User: The target is a type II toxin-antitoxin system RelE/ParE family toxin from Actinomycetes. How does the starting 66-residue minibinder sit on it?

Target: MWTVADHPDAEREYAKLDAREAVAVDNAIAKLKQSGPGLPFPHSSAVKGATKLRELRPRGGRSLTRALYRRIGDVFVIGAYGPEAQHDSKGFDRACRAAEERLNQIEE

Starting design: MEEEAKRLALEYARKNYPELDIRKIKVVKAYPTPSGLLYDKALVIYKRNGRLGLIVVEFEEGEVIN

Here is the predicted structure of the unmutated complex.
Amino acid sequence: MWTVADHPDAEREYAKLDAREAVAVDNAIAKLKQSGPGLPFPHSSAVKGATKLRELRPRGGRSLTRALYRRIGDVFVIGAYGPEAQHDSKGFDRACRAAEERLNQIEE
Amino acid sequence: MEEEAKRLALEYARKNYPELDIRKIKVVKAYPTPSGLLYDKALVIYKRNGRLGLIVVEFEEGEVIN
């Protein structure tokens, strides 16, 4: 129902995921497509310290991968893929910064 | 006017990426001028391998400038 699309740079990051993580991400995206803005924790949560950024949480957070996304009108755009914060906090922060930069470039 | 922006974005995408399965065009940003609204950016959303990607199309003075 809802449109969920990768930013070109995020698409390249998705391509580097191993098959298990890619399947988990695809299932999480399917949930976002179905639920849209109503997708609840543990499948989605706001990113602390960011105004318009949410993290998509494959396998309800049990995956080591996160997709960082923003709603732009009636479309959800995934700005970056990165690691889960507790396992790689610097990698997570970099992914959030990249997603913000990419998504702001679309909106601003 | 939004329909004009969508048409131009589609034309650009068809010309430059003829192989892509285009599914949606979303006009993102516009600004006012004396002759009406001009559109700054559009997203051309395409499907590939069961997934959706996007192309950002930029406008300046009613023309695609990609």

Model: All structures and binding outcomes here are computed, not measured. Binder L52 and L54 pair backbone to backbone with the target's strand at D6. Binder V28, L43 and V56 gather around target I106, while binder R48 forms a salt bridge with target E11, and R51 with target D6 and D26.

User: The first candidate changes K to Q at position 26, K to N at 29 and L to M at 54. K26 salt-bridges target D74, K29 hydrogen-bonds to E108's backbone, and L54 lies against D6, H7, P8 and V77. True or false: this weakens binding.

Model: False, predicted binding is stronger, and this becomes the current lead. Q26 and N29 hydrogen-bond to the backbones of target D74 and I106, respectively, and M54 rests on A5, H7 and V77. These contacts may outweigh the lost salt bridges to D74, but no single substitution can be credited.

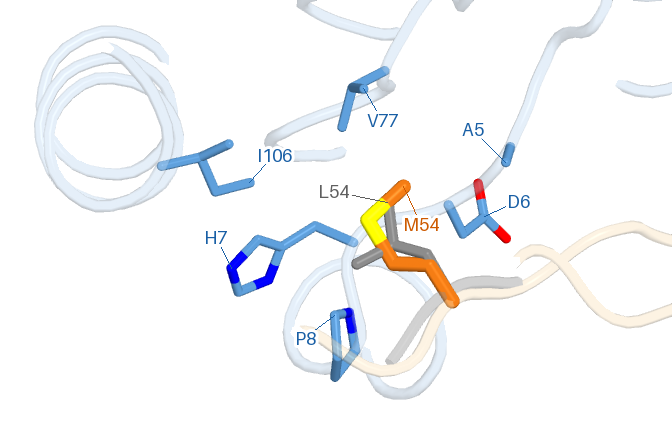
L to M at 54 beside target A5, H7 and V77, with the old side chain gray, the new orange and the target blue. Throughout, dashed lines are the polar contacts of just the one model drawn; a bond that most other predictions lack is treated as absent in the text.

User: Next come Q to N at 26, N to L at 29 and L to Q at 52. Q26 and N29 make those backbone bonds, and L52 touches target V4 and A5. Is affinity likely to rise or fall?

Model: It is predicted to fall. N26 bonds to target I72 instead, L29 loses the bond to I106, and Q52 trades nonpolar contact with V4 for a hydrogen bond. Any of these could be responsible.

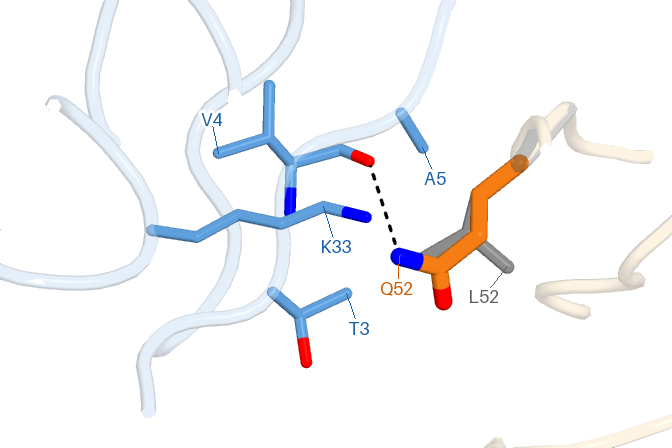
L to Q at 52 near target V4 and A5.

User: Binder L43 rests against target I106. How does L to E at 43 stack up against the current lead?

Model: Far behind in predicted binding. E43 still reaches I106, but a carboxylate probably pays heavily for shedding water beside that nonpolar side chain.

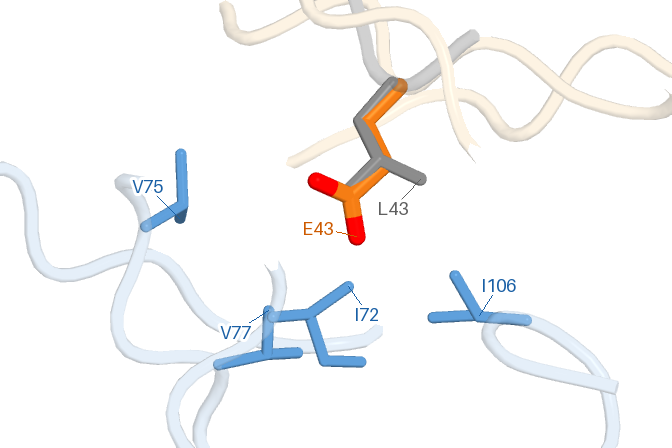
L to E at 43 among target I72, V75, V77 and I106.

User: Could Q to Y at 26, L to R at 43 and L to R at 52 weaken the interaction? The original residues contact target D74, I106 and V4, respectively.

Model: Yes, it is predicted to weaken greatly, and no reliable bound arrangement emerges. Putting charges in place of both leucines is a plausible cause, though the tyrosine may contribute.

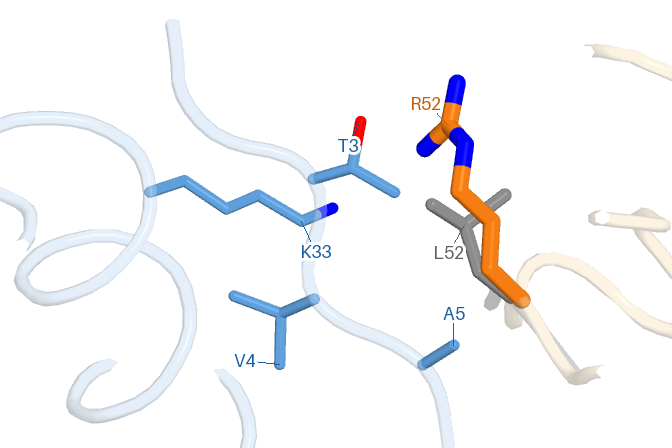
L to R at 52 near target V4, A5 and K33.

User: Binder N29 bonds to target I106's backbone and touches E107. Does N to G at 29 improve on the current lead?

Model: No, predicted binding declines sharply. G29 keeps no consistent contact, and binder Y46 loses its hydrogen bond to target E11. Glycine probably removes an anchor and loosens this binder loop.

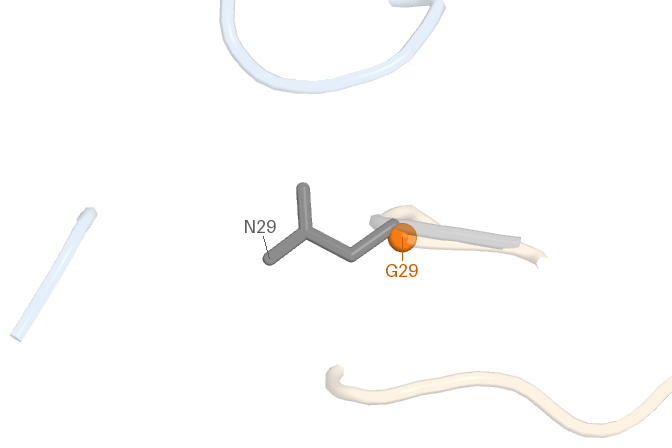
N to G at 29, with the earlier binder overlaid on the new pose and no target residue near enough to show.

User: Binder G53 only grazes target A5 and D6. Does G to F at 53 give the target a stronger partner?

Model: Yes, a stronger one is predicted, and it becomes the current lead. F53 lies against target D6 and E11, although binder Y46's bond to E11 disappears. The side chain probably fills vacant space, and replacing glycine may steady the strand.

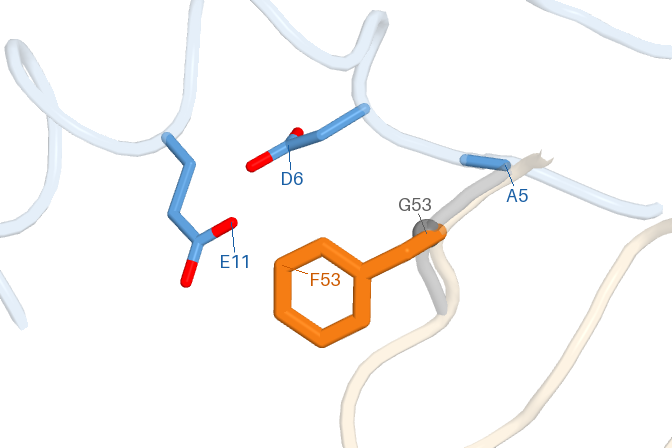
G to F at 53 beside target A5, D6 and E11.

User: Take Q to E at 26, L to K at 52 and M to L at 54. Q26 bonds to target D74, L52 touches V4 and A5, and M54 spans A5, H7, P8 and V77. True or false: binding weakens.

Model: True, by a large predicted margin. E26 keeps the backbone bond but brings negative charge close to target D74, K52 leaves V4, and L54 leaves A5 and H7. Repulsion and poorer packing may both matter.

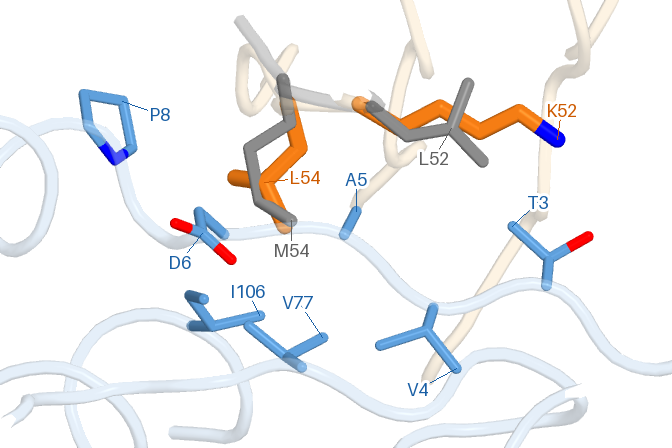
M to L at 54 and L to K at 52 near target V4, A5, P8 and V77.

User: Binder F53 covers target D6 and E11. Is F to T at 53 likely to gain or lose affinity?

Model: Likely neither; predicted affinity holds, so F53 stays. T53 hydrogen-bonds to target D6's backbone and still touches E11. An aromatic ring seems unnecessary here, since threonine also supplies contact and suits a strand.

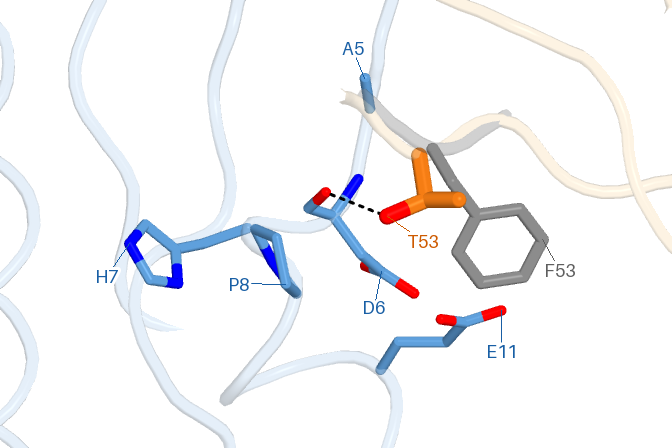
F to T at 53 beside target D6 and E11.

User: How does a candidate with K to I at 24, K to N at 41 and R to V at 51 compare? K24 touches target T3 and V75, K41 contacts Q105 and I106, and R51 engages D6, Y14 and Y81.

Model: It is predicted to fall far behind the current lead, with no dependable placement on the target. Valine cannot reproduce arginine's salt bridge or hydrogen bond, though the blame may be shared.

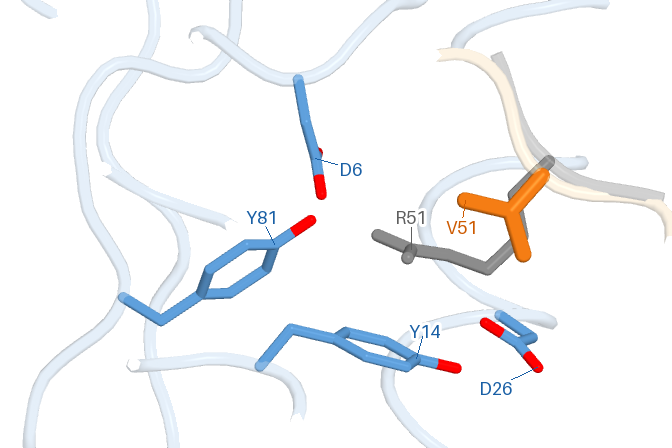
R to V at 51, overlaid on the lead's pose, near target D6, Y14 and Y81.

User: Binder L37 has no lasting contact with the target. Could L to D at 37 weaken the interaction?

Model: Unlikely; predicted binding stays similar, and the current lead keeps L37. D37 also stays clear of the target, which probably explains why the charge is tolerated.

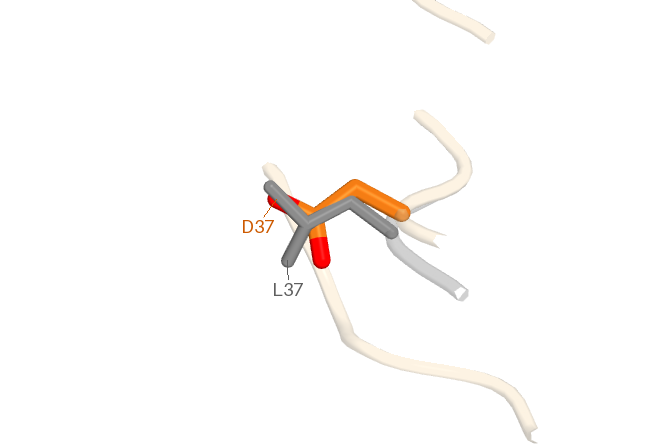
L to D at 37, with no target residue near enough to show.

User: Consider K to E at 24, K to A at 41 and V to A at 56. K24 rests on target T3 and V75, and both K41 and V56 touch I106. Is binding improved?

Model: No, it is predicted to decline steeply. The binder shifts, with E24 hydrogen-bonding to target T3, A41 losing contact and A56 only brushing I106. Binder V28 and N29 also lose I106, suggesting that the small alanines undermine this patch, though E24 may contribute.

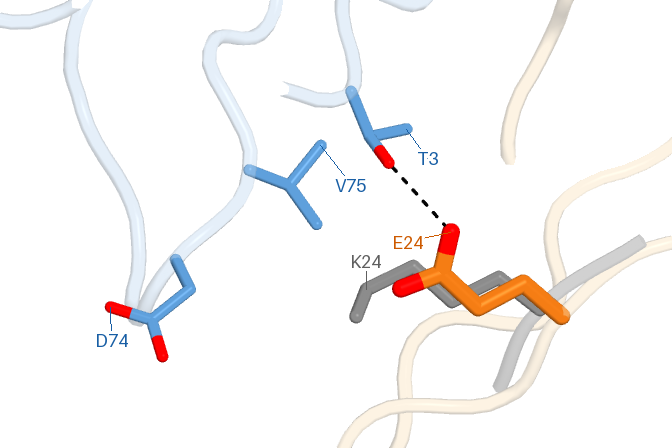
K to E at 24 near target T3, D74 and V75.

User: Binder R51 salt-bridges target D6, leans on Y14 and hydrogen-bonds to Y81. Does R to K at 51 make a stronger partner?

Model: No, a much weaker one is predicted. K51 loses those contacts and touches target Q105 instead, while binder V28 and N29 lose I106. Positive charge alone seems insufficient: arginine's broad, flat tip can probably engage the acid and the tyrosines together.

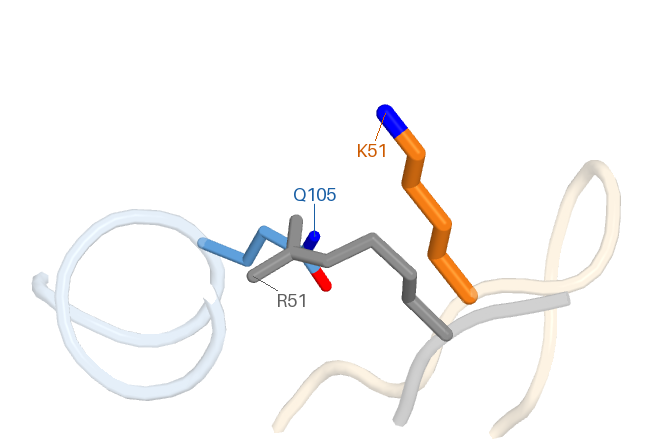
R to K at 51 near target Q105, with the earlier binder overlaid on the new pose.

User: Now K to Q at 24, R to N at 51 and M to P at 54. K24 contacts target T3 and V75, R51 holds D6, and M54 covers A5, H7, P8 and V77. True or false: this is a weaker binder.

Model: True, it is predicted to be far weaker, with no convincing pose. Proline lacks a backbone NH and may disrupt the strand, but losing R51 could suffice by itself.

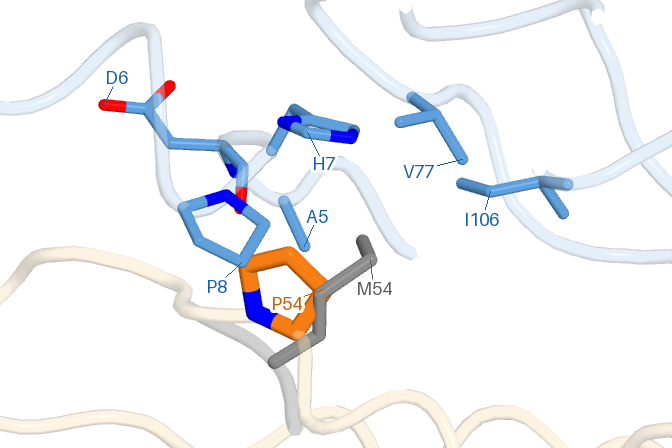
M to P at 54, overlaid on the lead's pose, near target A5, H7, P8 and V77.

User: Binder L43 sits against target I106. Should L to A at 43 gain or lose affinity?

Model: A large loss is predicted. A43 no longer holds contact with the target, and binder M54 slips off A5 and H7. Together with the glutamate result, this suggests the site needs both bulk and nonpolar character.

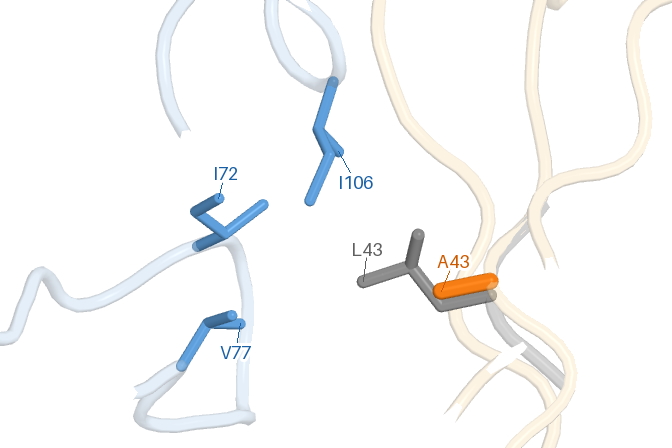
L to A at 43 near target I72, V77 and I106.

User: Where do L to V at 43, R to S at 51 and L to M at 52 stand against the current lead? The originals contact target I106, D6 and V4, respectively.

Model: Far behind in predicted binding, and the complex cannot be placed with confidence. Serine lacks arginine's reach and charge, so this says little about whether the milder substitutions are tolerable alone.

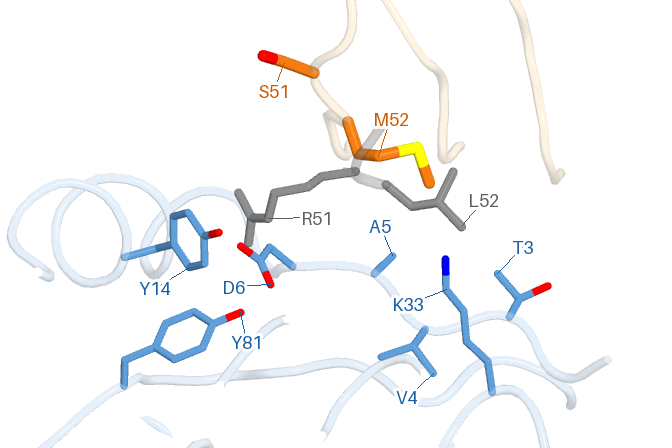
L to M at 52 and R to S at 51, overlaid on the lead's pose, near target V4, D6, Y14 and Y81.

User: Could K to Y at 24, V to M at 28 and R to Y at 51 weaken the interaction? K24 touches target T3 and V75, V28 touches I72 and I106, and R51 engages D6, Y14 and Y81.

Model: Yes, severe weakening is predicted. Y24 keeps only V75, M28 additionally reaches E107, and Y51 hydrogen-bonds to target Y14 and D26. These gains apparently cannot offset losing the D6 salt bridge and the contacts of binder N29 and L43 with I106.

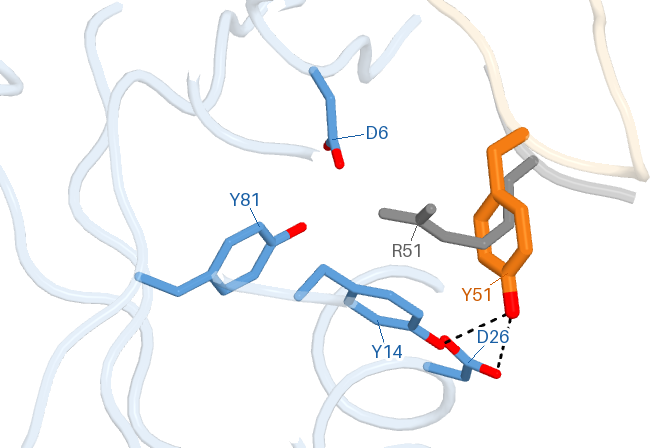
R to Y at 51 among target D6, Y14, D26 and Y81.

User: Which design comes out best, and what does this target want?

Model: The best carries K to Q at 26, K to N at 29, G to F at 53 and L to M at 54. It is predicted to bind far better than the start, with a confidently modelled interface.

Final design: MEEEAKRLALEYARKNYPELDIRKIQVVNAYPTPSGLLYDKALVIYKRNGRLFMIVVEFEEGEVIN

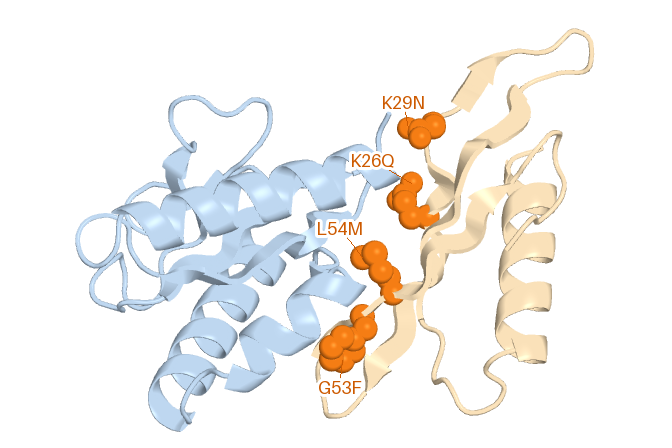
The final complex, with the target pale blue, the binder pale orange and side chains that differ from the start as orange spheres.

The predictions favor a binder strand paired with target D6, carrying arginine at 51 for D6, Y14 and Y81, and phenylalanine or threonine at 53 to reach E11. They also favor leucine at 43 against target I106, with asparagine at 29 bonding to that residue's backbone. Binder Q26, V28, K41, L52, M54 and V56 complete the favored surface, though they are only tested in combinations.

The predictions argue against replacing R51, even with lysine, putting alanine or a charge at 43, and using glycine at 29 or 53. More tentatively, they disfavor an acid beside target D74, polar side chains at binder position 52 and proline at 54.